Side-chain replacements in a nanobody designed against a Streptomyces integrase

The target is an integrase from Streptomyces, possibly a single domain of it.

Target sequence: MRFHPFPDDLVTAQRSWTATYEELAHPHATSTTLLRRRLLRLSVQLHFHPYWAHPRPAAGRAELRQLVREQRASRGRTA

Starting nanobody, numbered sequentially rather than by an antibody scheme: QVQLQESGGGLVQAGGSLRLSCAASGNTFSILGMGWYRQAPGKEREFVAGIIGGAADYADSVKGRFTISRDNAKNTVYLQMNSLKPEDTAVYYCAATVVSSDGNYWGQGTQVTVSS

All structures and binding outcomes described here are computational predictions, and none has been measured.

Step 1. The replacements G33V/G53I alter two binder glycines: Gly33 in CDR1 grazes target Phe48, and Gly53 in CDR2 has no consistent target contact. The variant is inferior by the score, and the starting design is kept. No reliable pose emerges. The branched side chains may crowd the interface or restrict the loop backbones, but their effects cannot be separated.

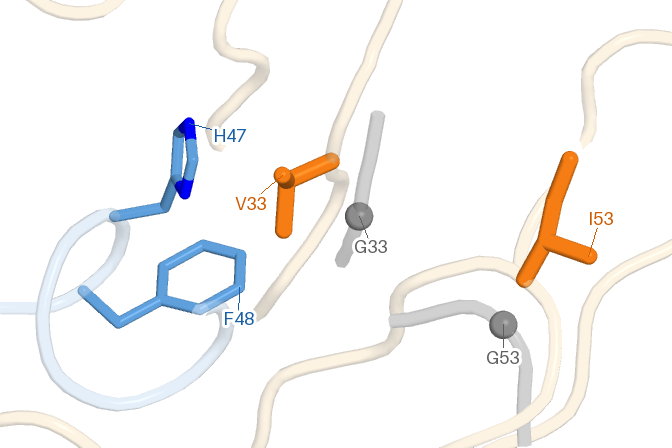
G33V/G53I near target His47 and Phe48, with old side chains in gray, new ones in orange and target residues in blue. The close-ups each come from a single predicted structure, whose polar contacts are dashed; the text goes by what most predictions agree on, which may be fewer bonds.

Step 2. G33L/G50I changes binder Gly33, beside target Phe48, and Gly50 in CDR2, which lightly contacts target Val44 and Phe48. Predicted affinity decreases sharply, and the pair is dropped. The binder cannot be placed with confidence. One or both glycines probably leave room for the target helix to approach closely.

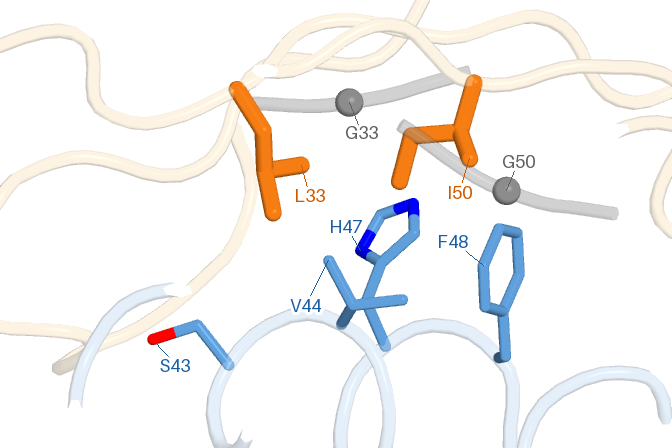
G33L/G50I beside target Ser43, Val44, His47 and Phe48.

Step 3. In CDR3, S101I/D102T replaces Ser101, which brushes target Arg61, and Asp102, which has marginal contact with target Trp52, Gly60 and Arg61. Predicted affinity is essentially unchanged, so the starting design stands. Ile101 stays at the fringe of Arg61, Thr102 rests on target Pro57 and Gly60, and the backbone of binder Gly103 gains a hydrogen bond to Arg61. The contacts do not explain why these additions bring no benefit.

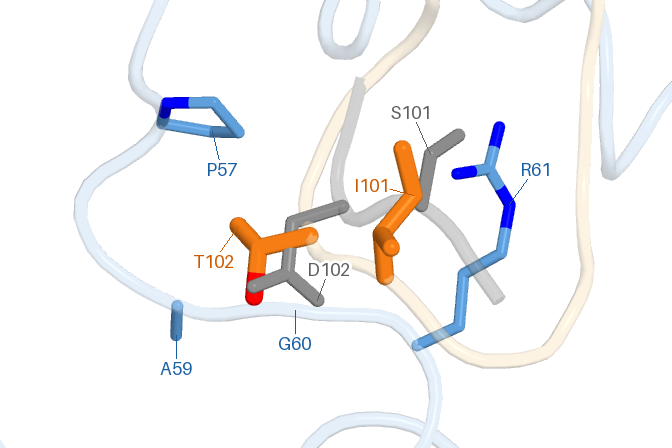
S101I/D102T with target Pro57, Ala59, Gly60 and Arg61.

Step 4. G103F puts an aromatic ring on binder Gly103, a CDR3 residue that only skims target Arg61. The variant is superior by the score and becomes the best design so far. Phe103 lies against target Pro57, Ala59 and Gly60, while binder Asp102 gains hydrogen bonds with Arg61. These compact loop residues likely offer an accessible surface for the ring, whose packing may also steady the neighboring binder backbone.

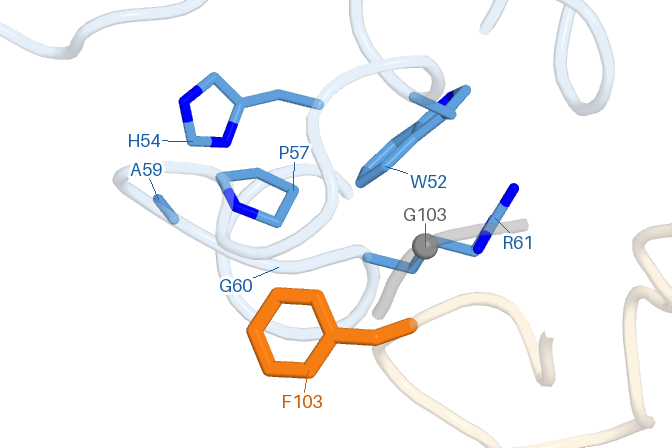
G103F among target Trp52, Pro57, Ala59, Gly60 and Arg61.

Step 5. G50F/S101Q changes two binder residues with slight contacts, Gly50 to target Phe48 and Ser101 to target Arg61. A large decrease in predicted affinity follows, and neither replacement is retained. The pose is too uncertain to assign contacts. As in step 2, a bulky residue at binder position 50 may obstruct the target helix, although neither step isolates that change.

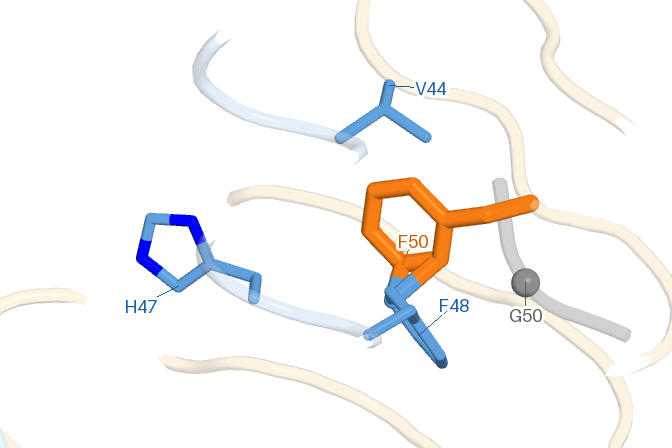
G50F beside target Val44, His47 and Phe48.

Step 6. M34I/D102H replaces Met34 in CDR1, at the edge of target Phe48, and binder Asp102, which rests on target Gly60 and hydrogen-bonds with Arg61 and the Ala62 backbone. By the score, the variant is about level with the best design so far, and it is not adopted. Ile34 remains peripheral. His102 keeps the backbone-to-backbone bond with Arg61, leans on Ala62 and bonds to target Glu63, while binder Thr97 gains packing against Arg61. The new interactions may simply offset those lost with the aspartate.

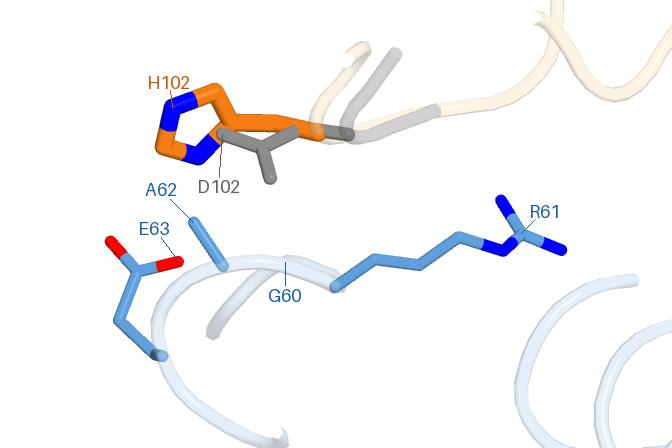
D102H with target Gly60, Arg61, Ala62 and Glu63.

Step 7. T97I/V98T acts near the start of CDR3, where Thr97 now makes only glancing contact with target His47, Phe48 and Arg61, and Val98 has no stable target partner. Predicted affinity increases, and both replacements are carried forward. Ile97 packs against all three target residues, whereas Thr98 stays out of the interface. The larger, nonpolar isoleucine plausibly fills space between the two rings and the arginine, though its contribution is not tested alone.

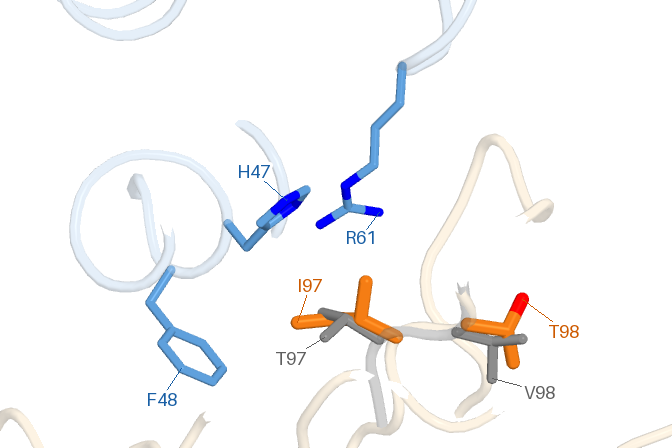
T97I/V98T with target His47, Phe48 and Arg61.

Step 8. G35Y/G53Y introduces tyrosines at binder Gly35 in CDR1 and Gly53 in CDR2, which graze target Phe48 and Leu40, respectively. The variant is far inferior by the score and is discarded. The binder takes a different pose, with Tyr35 on target Leu40 and Val44. Tyr53 meets target Leu24, Arg36 and Leu39, and its backbone bonds to Arg36. The shift suggests that the earlier arrangement cannot accommodate one or both rings.

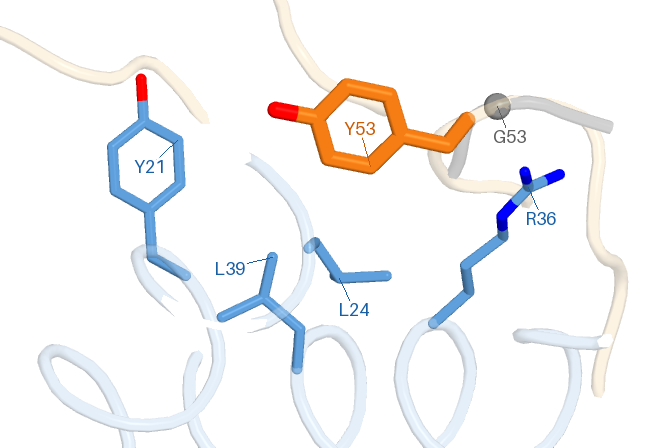
G53Y with target Tyr21, Leu24, Arg36 and Leu39, the old binder superposed on the new pose.

Step 9. I51P/F103V changes Ile51 in CDR2, marginally in contact with target Phe48, and binder Phe103, which covers target Pro57, Ala59 and Gly60. Predicted affinity decreases greatly, leaving the best design so far in place. No dependable pose is obtained. Proline may distort the strand leading into CDR2, and valine may be too short to stand in for the ring; either could account for the loss.

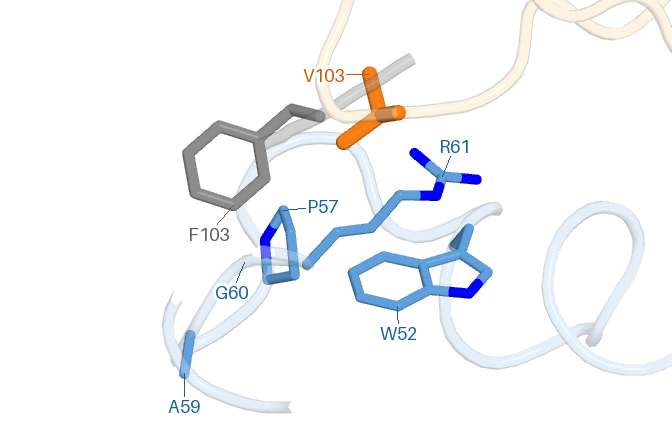
F103V near target Trp52, Pro57, Ala59, Gly60 and Arg61.

Step 10. I52L/N104L replaces Ile52 in CDR2, seated on target Leu40, Ser43, Val44, His47 and Phe48, and Asn104 in CDR3, which hydrogen-bonds to target Arg61 and the target Trp52 backbone. The result is markedly inferior by the score and is not kept. Leu52 packs only against His47, and Leu104 trades the hydrogen bonds for packing on target Trp52 and Ala53. Binder Leu32, Tyr37 and Ile97 each lose a packing contact, although Tyr37 and Asp102 gain other interactions. A poorer fit to the helix and the loss of the amide's bonds may both contribute.

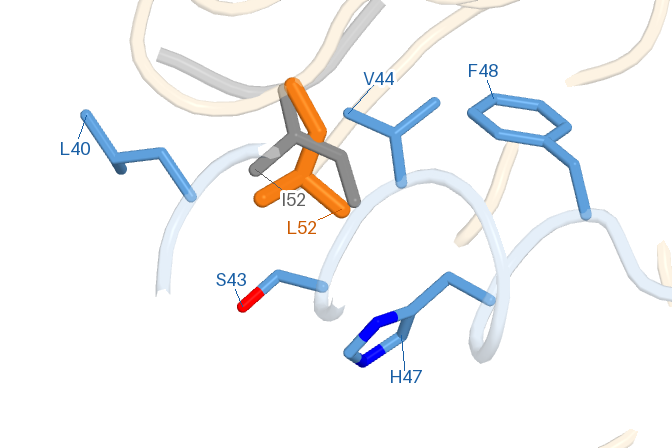
I52L against target Leu40, Ser43, Val44, His47 and Phe48.

Step 11. A55S/N104I alters Ala55 in CDR2, which sits on target Leu40, and binder Asn104, with its bonds to target Trp52 and Arg61. Predicted affinity decreases steeply, and the pair is set aside. Ser55 still contacts Leu40, but Ile104 merely rests against Trp52. Binder Tyr37 and Asp57 gain hydrogen bonds, yet Tyr37 leaves target Ala53, and Arg61 loses both its packing with binder Ile97 and its backbone pairing with binder Asp102. Together with step 10, this suggests that Asn104 helps to organize CDR3 around Arg61, though neither step changes it alone.

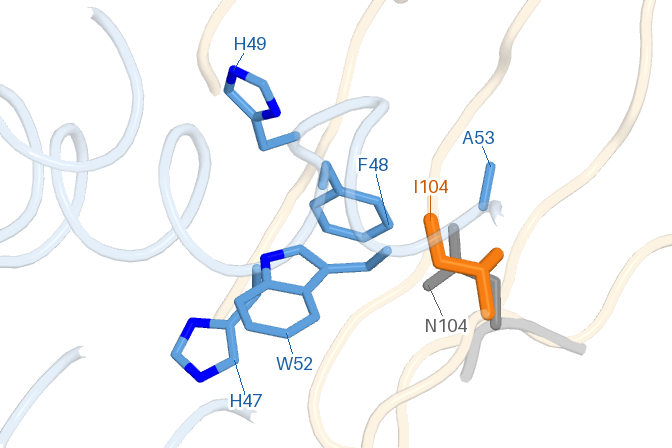
N104I with target His47, Phe48, Trp52 and Ala53, the old binder overlaid on the new pose.

Step 12. I51L/D102E exchanges binder Ile51, which brushes target Phe48, and binder Asp102, which contacts target Gly60 and bonds to the backbones of Arg61 and Ala62. There is no appreciable change in predicted affinity, and the best design so far is retained. Leu51 is as peripheral as its predecessor. Glu102 preserves the aspartate's contacts, adding packing on Ala62 and a further bond to the Arg61 backbone. Both sites appear to tolerate a close chemical relative.

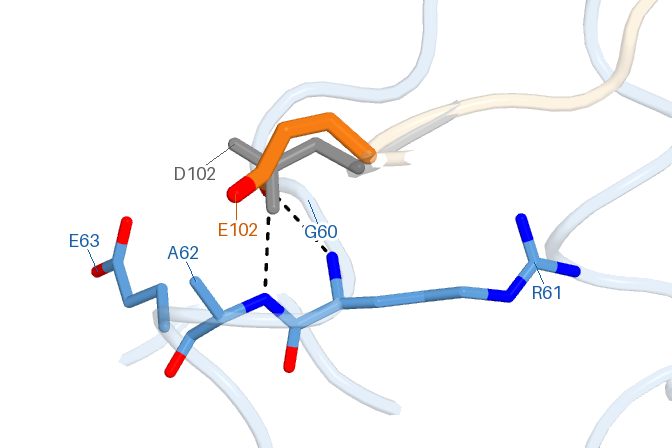
D102E beside target Gly60, Arg61, Ala62 and Glu63.

Step 13. G35Y/I52M changes binder Gly35, just within reach of target Phe48, and binder Ile52, which spans the target helix from Leu40 to Phe48. By the score the variant is inferior, and it is not carried forward. The pose changes: Tyr35 lies on target Leu40, Val44 and His47 and hydrogen-bonds to His47, while Met52 sits on target Arg36 and Leu39. Both variants containing Tyr35 move, so the tyrosine may displace the binder by claiming part of the surface that Ile52 otherwise covers.

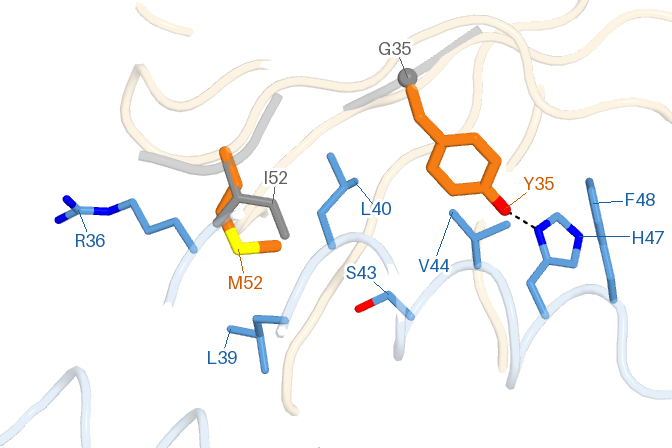
G35Y/I52M with target Arg36, Leu39, Leu40, Val44 and His47, the old binder superposed on the new pose.

Step 14. I52N/D102Y replaces binder Ile52, packed along the same target helix, and binder Asp102, held against target Gly60, Arg61 and Ala62. Predicted affinity decreases substantially, and the variant is dropped. Asn52 only skims the helix, binder Leu32 loses its packing on target His47, and binder Phe103 loses that on target Ala59. Tyr102 makes extensive contact from target Gly60 to Glu63, including hydrogen bonds. The likelier cause is therefore the polar asparagine facing a largely nonpolar patch, although the tyrosine cannot be excluded.

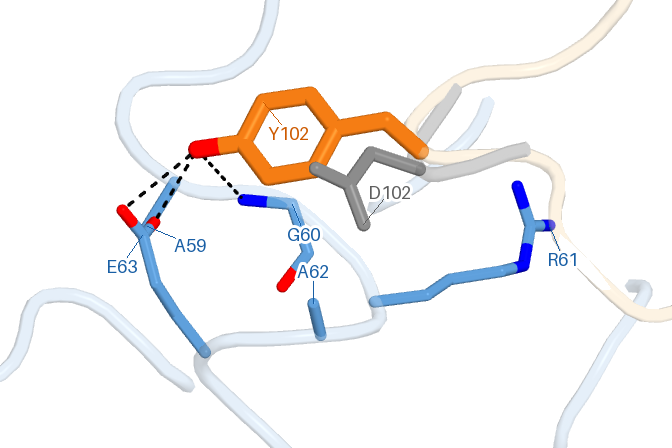
D102Y with target Ala59, Gly60, Arg61, Ala62 and Glu63.

Step 15. S101G/D102S shortens binder Ser101, in slight contact with target Arg61, and binder Asp102, which meets target Gly60 and bonds to the Arg61 and Ala62 backbones. This variant is superior by the score and becomes the best design so far. Gly101 grazes target Arg61 and Arg65. Ser102 keeps the aspartate's contacts and adds hydrogen bonds to the Arg61 backbone and target Glu63. The backbone of binder Ser100 now bonds to Arg65, and binder Trp106 reaches target Pro55. Glycine may let the loop settle, while serine may help by offering a small, neutral donor near the acidic Glu63.

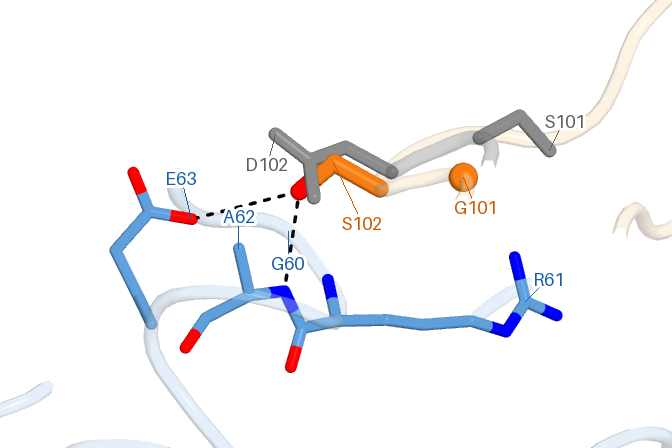
S101G/D102S with target Gly60, Arg61, Ala62 and Glu63.

Step 16. S102P replaces binder Ser102, which lies on target Gly60 and hydrogen-bonds with target Arg61, Ala62 and Glu63. Predicted affinity decreases sharply, so serine stays. Pro102 retains only the backbone-to-backbone bond with Arg61. Binder Leu32, Arg45 and Ser100 also lose their contacts with target His47, Pro55 and Arg65, respectively. Proline cannot donate hydrogen bonds and constrains the backbone, which probably disturbs the fit well beyond its own position.

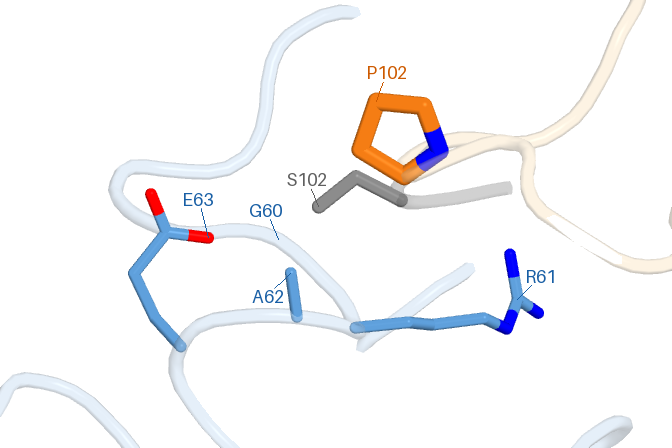
S102P beside target Gly60, Arg61, Ala62 and Glu63.

The best design overall comes from step 15 and carries T97I/V98T/S101G/D102S/G103F, all in CDR3. It is far superior to the starting design by the score, and its interface is predicted with confidence.

Final sequence: QVQLQESGGGLVQAGGSLRLSCAASGNTFSILGMGWYRQAPGKEREFVAGIIGGAADYADSVKGRFTISRDNAKNTVYLQMNSLKPEDTAVYYCAAITVSGSFNYWGQGTQVTVSS

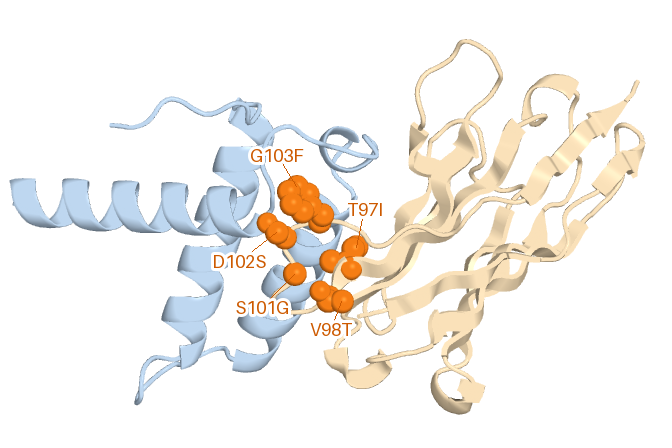
The whole final complex, with the target in pale blue, the binder in pale orange and side chains that differ from the start as orange spheres.

The predictions favor a binder that engages both the target helix from Leu40 to Phe48 and the following stretch through Arg65. The helix calls for mostly nonpolar packing, centered on binder Ile52 and Ile97 and supported by binder Leu32, Phe47, Ala55 and Asp57. Phenylalanine at binder position 103 suits target Pro57, Ala59 and Gly60, and is the only gain traced to a single replacement. Framework Tyr37, Arg45 and Trp106 cover target Ala53 and Pro55. Around target Arg61, the preference is for hydrogen bonding through binder Asn104 and Ser102, with flexible Gly101 alongside, although position 102 tolerates several side chains.

The predictions directly disfavor proline at binder position 102. From paired replacements only, they also argue against bulky residues at binder Gly33, Gly35, Gly50 and Gly53, exchanging Ile52 even for leucine, aliphatic residues at position 104, and combining Pro51 with Val103.